Designing a minibinder against a NifU family SUF system FeS assembly protein

The target is a NifU family SUF system FeS assembly protein from Coriobacteriia.

Target sequence: MTGNDLYNAEFMDHVSHPDYKYEMEHPTYTHEGINPSCGDELTFSVRLADNGTIEEAAFTGHGCAISQASADIMSDLMVGRTPAEAIELCQLFGRMIRGEETDAASLEKLEDANILHDIAHMPARVKCAELAWRTLEEMLEAQGAQSSAQDGK

Starting binder sequence: PSKVQKLRQMVYELHPEMAEELKQFFDSLEIIEKKKGPFTDEQMIQFFNLLVHMVGPGIKKDLEEWLKNN

Backbone model:
Amino acid sequence: MTGNDLYNAEFMDHVSHPDYKYEMEHPTYTHEGINPSCGDELTFSVRLADNGTIEEAAFTGHGCAISQASADIMSDLMVGRTPAEAIELCQLFGRMIRGEETDAASLEKLEDANILHDIAHMPARVKCAELAWRTLEEMLEAQGAQSSAQDGK
Amino acid sequence: PSKVQKLRQMVYELHPEMAEELKQFFDSLEIIEKKKGPFTDEQMIQFFNLLVHMVGPGIKKDLEEWLKNN
Repeated sequence: MTGNDLYNAEFMDHVSHPDYKYEMEHPTYTHEGINPSCGDELTFSVRLADNGTIEEAAFTGHGCAISQASADIMSDLMVGRTPAEAIELCQLFGRMIRGEETDAASLEKLEDANILHDIAHMPARVKCAELAWRTLEEMLEAQGAQSSAQDGK
Repeated sequence: PSKVQKLRQMVYELHPEMAEELKQFFDSLEIIEKKKGPFTDEQMIQFFNLLVHMVGPGIKKDLEEWLKNN
């Protein structure tokens, strides 16, 4: 399996023209994620609105195309979400990318991030794809947030 | 020919066995180039990293030399 569906124009556009790659002004939280296997380094910033939702998300750093596209895709998904919803989505993404979640109704919550599902068949690339999502989850959990789904379980 | 078309030609000359596997990759880049204009060197380096992973490390020198001339 070559992952032919992965390198479509939507994915490659996130690589070449990311919308969320910039230095954020006045972030609420900033957190660094590193993947030594690929040499990836990402710094994520979020700003929370007064109502507690993520009003802005942005990243900087260097890394392989997959980690960069994944970061851009994740950032777009998270704007407008609460920290609890964001953690739930990060955990769901992790299950998808490791091949542990295959239920289509559950995966619909990941919206455009589903274009990364083929990476489950490329074990060497799973850590690259997960980096942004693990970084955001760690950031939010360090501030005391918990997954919406974890509260119900 | 566009910058992406020149790159595609060079890679296919060096690795004709990879043409089918790389078809989607290059088709996608040509679509984006047509819509958004030529890629910068920084963007091209991101694509080179993908090509090295798909084709193998032996193409890295060829890609670096190509960038200097294009």

Nothing here is measured; all structures and outcomes are computed predictions.

Q: Say we engineer p.Gln24Ile + p.Leu29Phe into the binder. Gain, loss, or no real change in predicted binding?

A: A large loss. In the starting design, our first baseline, helix 2 rests Gln24 against target Asp5, Tyr7 and Asn8, and Leu29 against target Met12. The variant has no reliable bound structure, and neither substitution can be singled out.

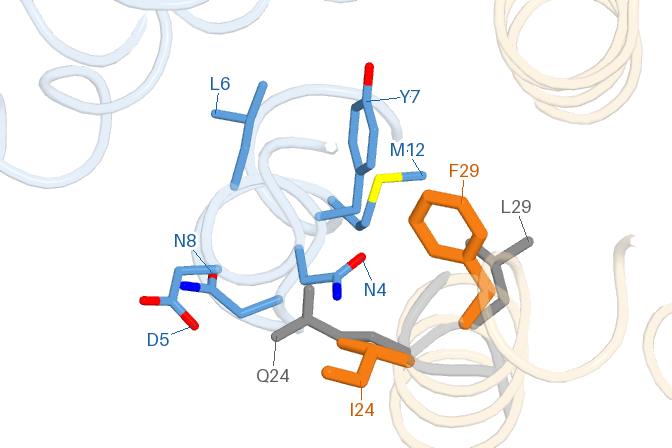
Substitutions p.Gln24Ile + p.Leu29Phe are overlaid on the baseline pose near target Asp5, Tyr7, Asn8 and Met12, with old side chains gray, new ones orange and target residues blue. Only one of the repeated predictions is pictured each time, with dashes for its possible hydrogen bonds; the description keeps to bonds found in a majority of the models.

Q: What verdict would you give p.Gln24Tyr + p.Gln43Thr + p.Met54Trp for modelled binding?

A: Unfavourable; predicted binding drops sharply. Binder Gln24 and Met54 both touch target Tyr7, while Gln43 in helix 3 hydrogen-bonds to the backbone of target Ser16. Two bulky rings may crowd that tyrosine, but the variant's placement is too uncertain to tell.

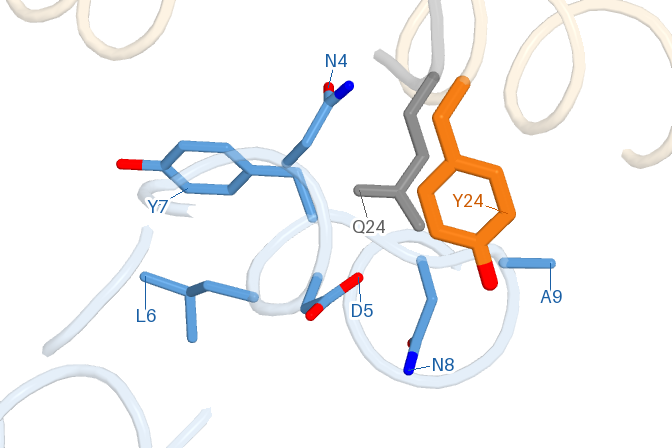
Substitution p.Gln24Tyr is shown with target Asp5, Tyr7 and Asn8.

Q: Is p.Ile32Trp + p.Lys36Asn predicted to strengthen binding?

A: No, it is expected to weaken it greatly. In helix 2, binder Ile32 lies against target Met12 and Asp13, and binder Lys36 forms a salt bridge with that aspartate. No dependable complex emerges; added bulk and lost charge are both possible causes.

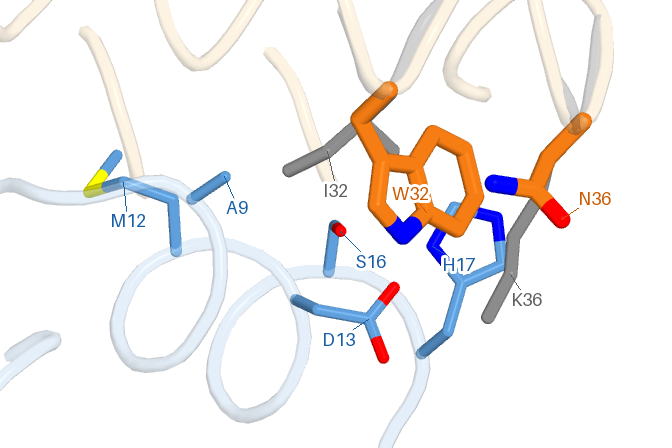
Substitutions p.Ile32Trp + p.Lys36Asn are overlaid on the baseline pose near target Met12, Asp13 and His17.

Q: Is the p.Ser28Trp + p.Gln43Leu variant expected to bind more tightly or more loosely than the baseline?

A: Much more loosely, by prediction. Binder Ser28 hydrogen-bonds to the backbone of target Tyr7 and Ala9, so close that tryptophan probably cannot fit. Leucine also cannot reproduce binder Gln43's hydrogen bond to target Ser16. The variant's own contacts are uncertain.

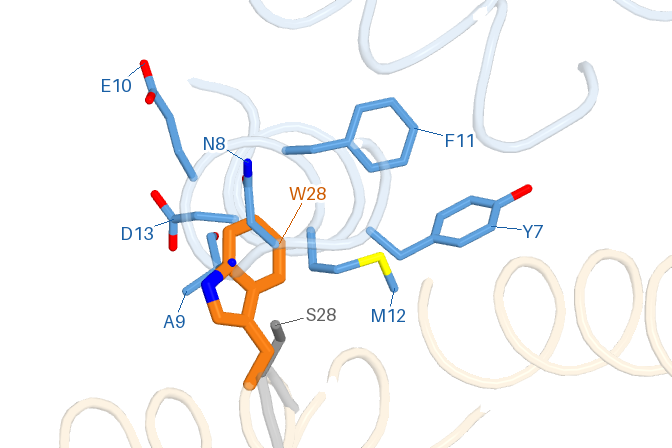
Substitution p.Ser28Trp is overlaid on the baseline pose near target Tyr7, Asn8 and Ala9.

Q: Say we introduce p.Phe39Leu. Gain, loss, or no real change in predicted binding?

A: Loss. Binder Phe39, in the loop between helices 2 and 3, leans on target Ser16 and His17, which the smaller leucine only grazes. A new contact between binder Leu50 and target Ile66 apparently does not compensate in this setting.

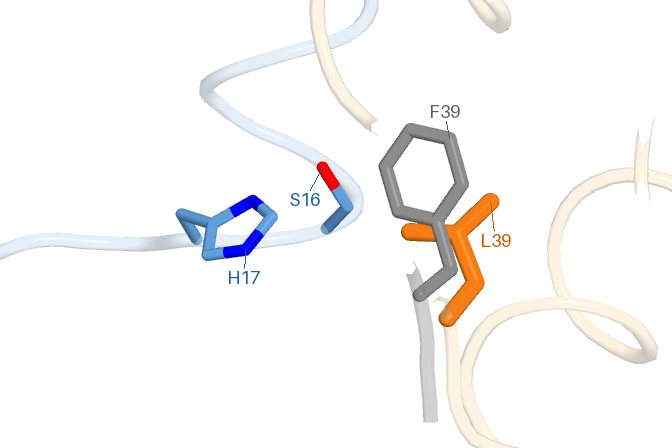
Substitution p.Phe39Leu is shown with target Ser16 and His17.

Q: What verdict would you give p.Ile32Met + p.Gln46Leu?

A: Unfavourable; computed binding falls steeply. Binder Ile32 meets target Met12 and Asp13, and Gln46 in helix 3 meets target Val15. Hydrophobic replacements look reasonable beside methionine and valine, yet the variant cannot be placed reliably, and the old contacts do not explain why.

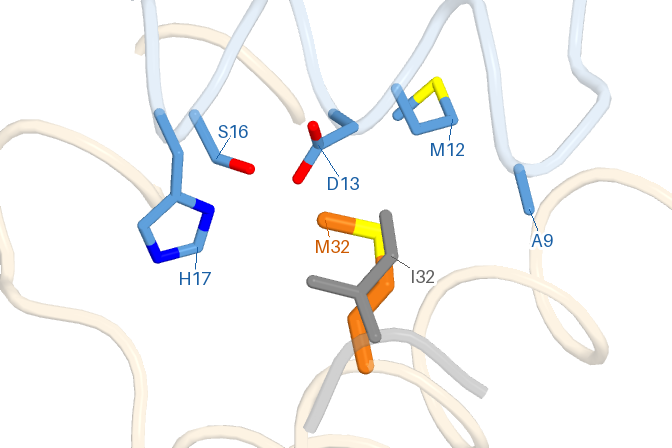
Substitution p.Ile32Met is shown with target Met12 and Asp13.

Q: Is p.Ser28Asn + p.His53Arg + p.Met54Glu expected to strengthen binding?

A: No, predicted binding is far weaker. Binder His53 touches target Arg125, which could repel another arginine. Glutamate replaces a hydrophobic partner of target Tyr7, and asparagine may crowd binder position 28. Without a trustworthy bound structure, these remain inferences.

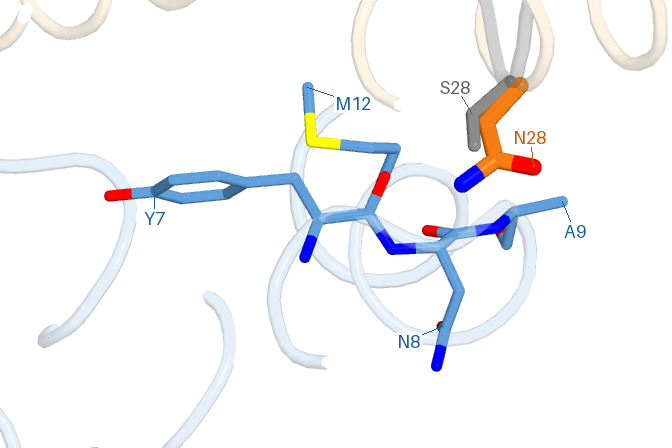
Substitution p.Ser28Asn is overlaid on the baseline pose near target Tyr7, Asn8 and Ala9.

Q: Is the p.Phe25Tyr + p.Phe47Leu + p.Leu50Phe variant predicted to bind more tightly or more loosely than the baseline?

A: More loosely, as modelled. Binder position 25 keeps target Met12 but loses Tyr7, position 47 keeps target Ser16 but loses Met12 and Val15, and position 50 keeps target Tyr7 but loses Met12 and Ala65. Binder Met54 also leaves target Tyr7. This thinner hydrophobic packing probably outweighs new contacts with target Ala9 and His17.

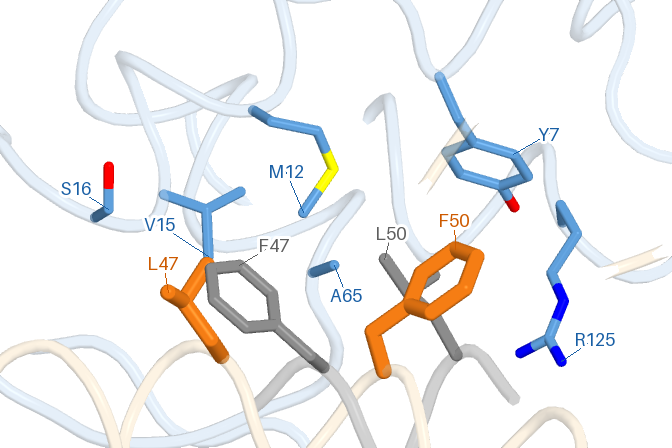
Substitutions p.Phe47Leu + p.Leu50Phe are shown with target Tyr7, Met12, Val15, Ser16 and Ala65.

Q: Say we engineer in p.Ser28Gly + p.Gln46Pro + p.Asp62Glu. Gain, loss, or no real change in predicted binding?

A: Gain, and this variant becomes the baseline. Where binder Gln46 touches only target Val15, proline also reaches target Gln68 and Ala65, making a backbone-to-backbone hydrogen bond with the latter. Binder Asn49 gains a hydrogen bond to the backbone of target Gly63. Meanwhile, binder Gly28 gives up the serine's hydrogen bonds and Gln24 loses its contacts. Position 62, in helix 4, has no lasting contact either way. Closer seating of helix 3 plausibly explains the gain, though no single substitution can be credited.

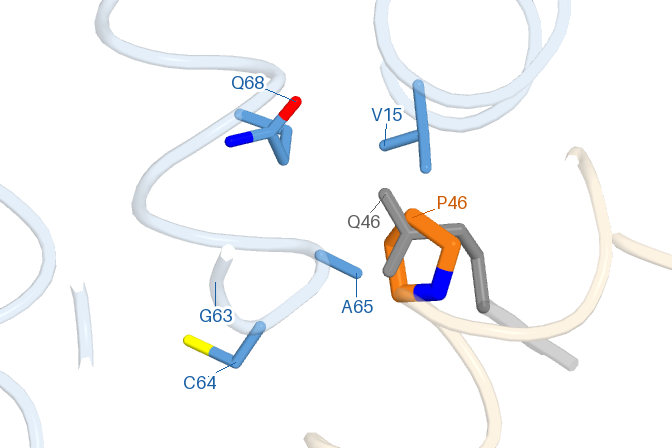
Substitution p.Gln46Pro is shown with target Val15, Gly63, Ala65 and Gln68.

Q: What verdict would you give p.Lys36Tyr?

A: Unfavourable; predicted binding goes far down. Tyrosine still touches target Asp13 and His17, but a hydrogen bond replaces the salt bridge to the aspartate. Binder Gln43 and Asn49 also lose packing against target Ser16 and Gly63, respectively. Leaving the aspartate without a positive partner may be costly.

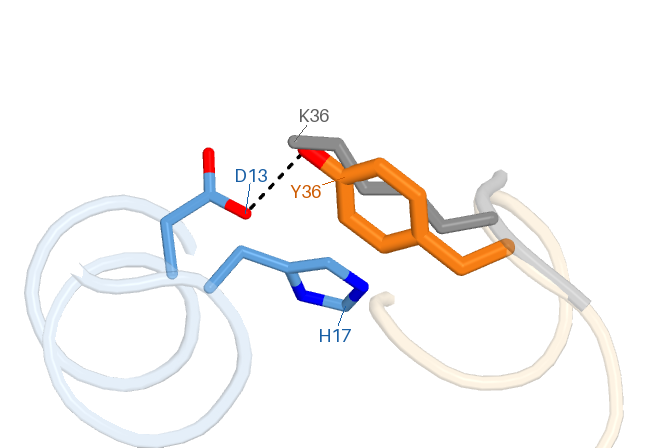
Substitution p.Lys36Tyr is shown with target Asp13 and His17.

Q: Is p.Leu29Arg + p.Ile32Val + p.Pro46Gln predicted to strengthen binding?

A: No, it is expected to weaken it severely. Binder Leu29 and Ile32 both touch target Met12, which probably suits neither a charge nor a shorter side chain. Removing the proline may also unseat helix 3 from target Ala65, but no credible complex is available to show this.

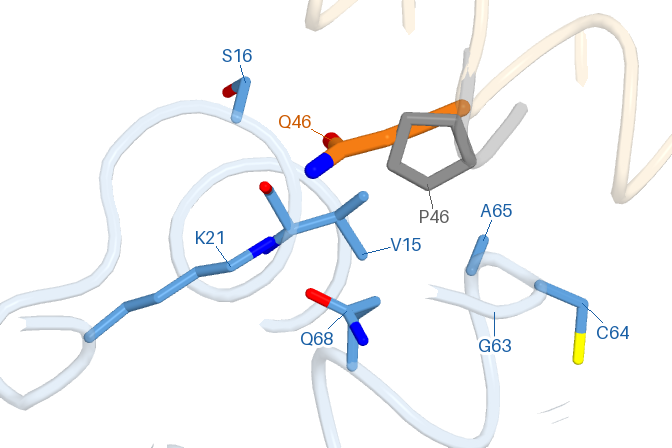
Substitution p.Pro46Gln is overlaid on the baseline pose near target Val15, Ala65 and Gln68.

Q: Is the p.His53Phe variant expected to bind more tightly or more loosely than the baseline?

A: Far more loosely, by prediction. In this baseline, binder His53 contacts target Cys38, Cys64 and Arg125. Phenylalanine retains only the arginine, and binder Asn49 loses its packing against target Gly63. The site seems to prefer the smaller, polar ring.

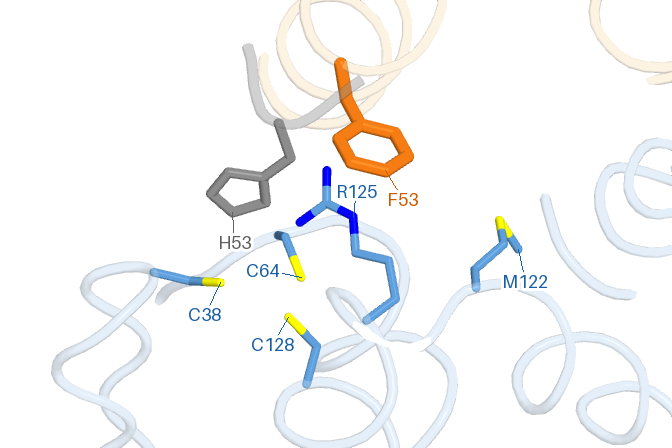
Substitution p.His53Phe is shown with target Cys38, Cys64 and Arg125.

Q: Say we introduce p.Phe25Ile + p.His53Phe. Gain, loss, or no real change in predicted binding?

A: A large loss. The variant removes binder Phe25's ring from beside target Tyr7 and has no convincing bound arrangement. Since p.His53Phe is very damaging alone, the isoleucine's share is unknown.

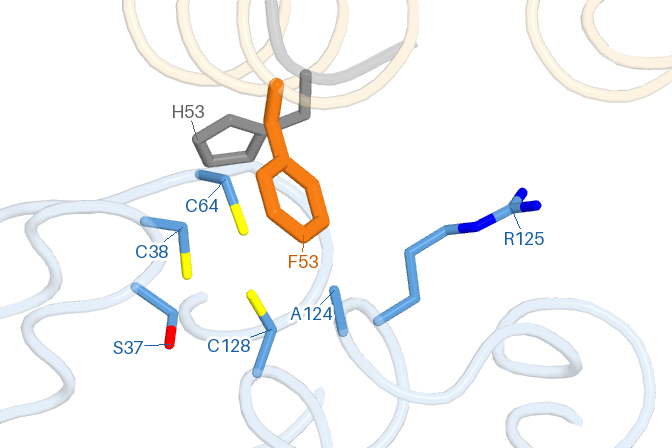
Substitution p.His53Phe is shown with target Ser37, Cys38, Cys64 and Arg125.

Q: What verdict would you give p.Phe25Trp + p.Asn49Gln + p.Leu50Met?

A: Unfavourable; modelled binding drops greatly. Binder Phe25 touches target Tyr7, binder Asn49 bonds to target Gly63, and binder Leu50 sits among target Tyr7, Ala65 and Ile66. Each replacement is longer or larger and might spoil the fit, but the new contacts cannot be established.

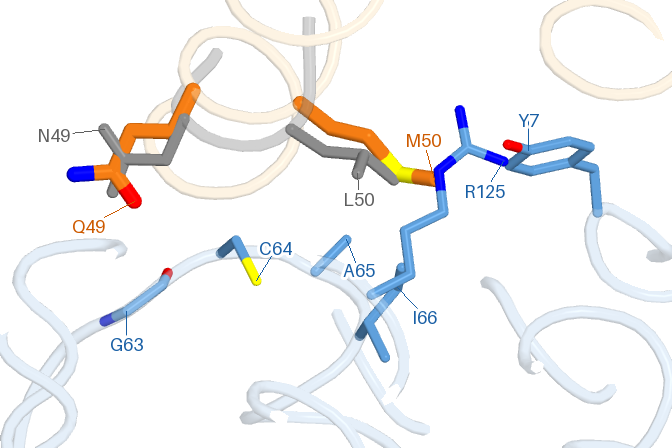
Substitutions p.Asn49Gln + p.Leu50Met are shown with target Tyr7, Gly63, Ala65 and Ile66.

Q: Is p.Lys36Tyr + p.Phe39Leu expected to strengthen binding?

A: Yes, predicted binding improves, and both substitutions join the baseline. Binder Tyr36 again hydrogen-bonds to target Asp13 and touches His17, while binder Leu39 keeps the phenylalanine's contact with target Ser16. This time binder Lys35 takes over the salt bridge to the aspartate. Each substitution loses alone (p.Phe39Leu in the starting design), so they appear to cooperate. Perhaps the smaller leucine gives the tyrosine and its neighbour room to settle.

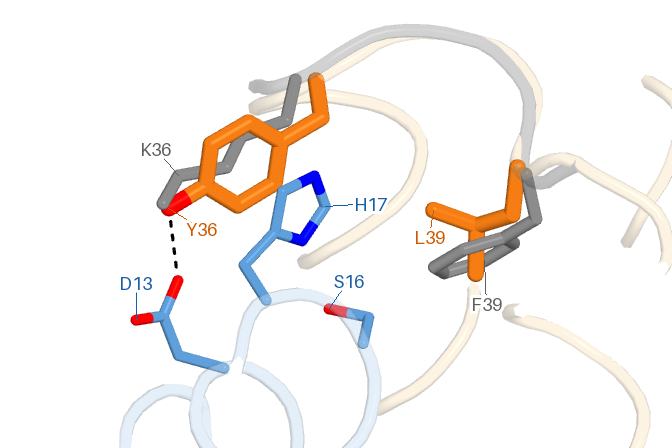
Substitutions p.Lys36Tyr + p.Phe39Leu are shown with target Asp13, Ser16 and His17.

Q: Is the p.Leu50Glu variant predicted to bind more tightly or more loosely than the baseline?

A: More tightly, as modelled, and it is kept. Glutamate preserves the leucine's contacts with target Tyr7, Ala65 and Ile66. It adds hydrogen bonds to that tyrosine and to the backbone of the other two, plus a salt bridge with target Arg125. Binder Gln24 regains target Asp5 and Tyr7, although binder Pro46 and Phe47 lose packing against target Ala65. The carboxylate probably satisfies polar groups that leucine merely covers.

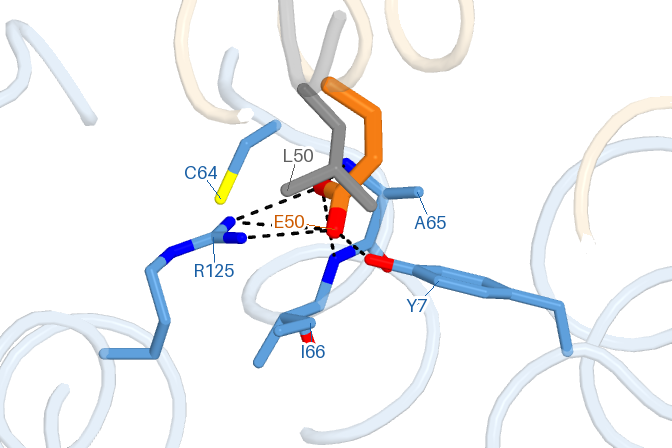
Substitution p.Leu50Glu is shown with target Tyr7, Ala65, Ile66 and Arg125.

The best design carries p.Ser28Gly + p.Lys36Tyr + p.Phe39Leu + p.Gln46Pro + p.Leu50Glu + p.Asp62Glu. It is predicted to bind far better than the starting design, with a confidently modelled interface.

Final binder sequence: PSKVQKLRQMVYELHPEMAEELKQFFDGLEIIEKKYGPLTDEQMIPFFNELVHMVGPGIKKELEEWLKNN

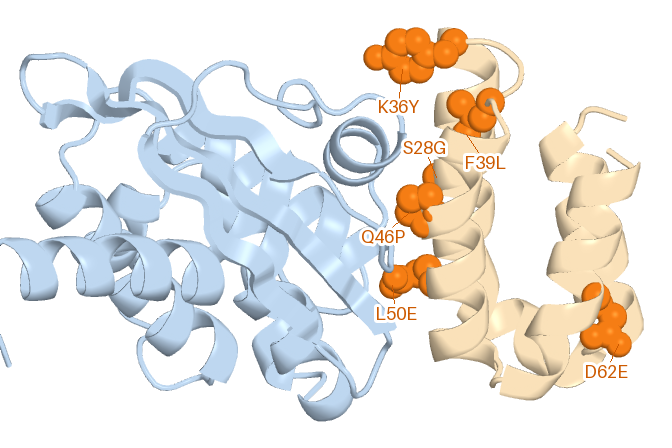
The final complex is shown with the target pale blue, the binder pale orange and the substituted side chains as orange spheres.

On binder helix 3, the predictions favor an acidic residue at 50, facing target Tyr7, Arg125 and the backbone of Ala65 and Ile66. Around it, binder Gln43, Pro46 and Asn49 bond to the target backbone, and histidine suits position 53 much better than phenylalanine. Binder Phe25, Ile32, Phe47 and Met54 together provide hydrophobic cover for target Tyr7, Met12 and Val15. Target Asp13 appears to need a positive partner, either binder Lys36 or, when Tyr36 and Leu39 come together, Lys35.

The predictions disfavor introducing either of that pair alone. More tentatively, since the evidence comes from combined substitutions, they also disfavor anything larger than serine at binder position 28, arginine at 29 or 53, and thinner packing around target Met12.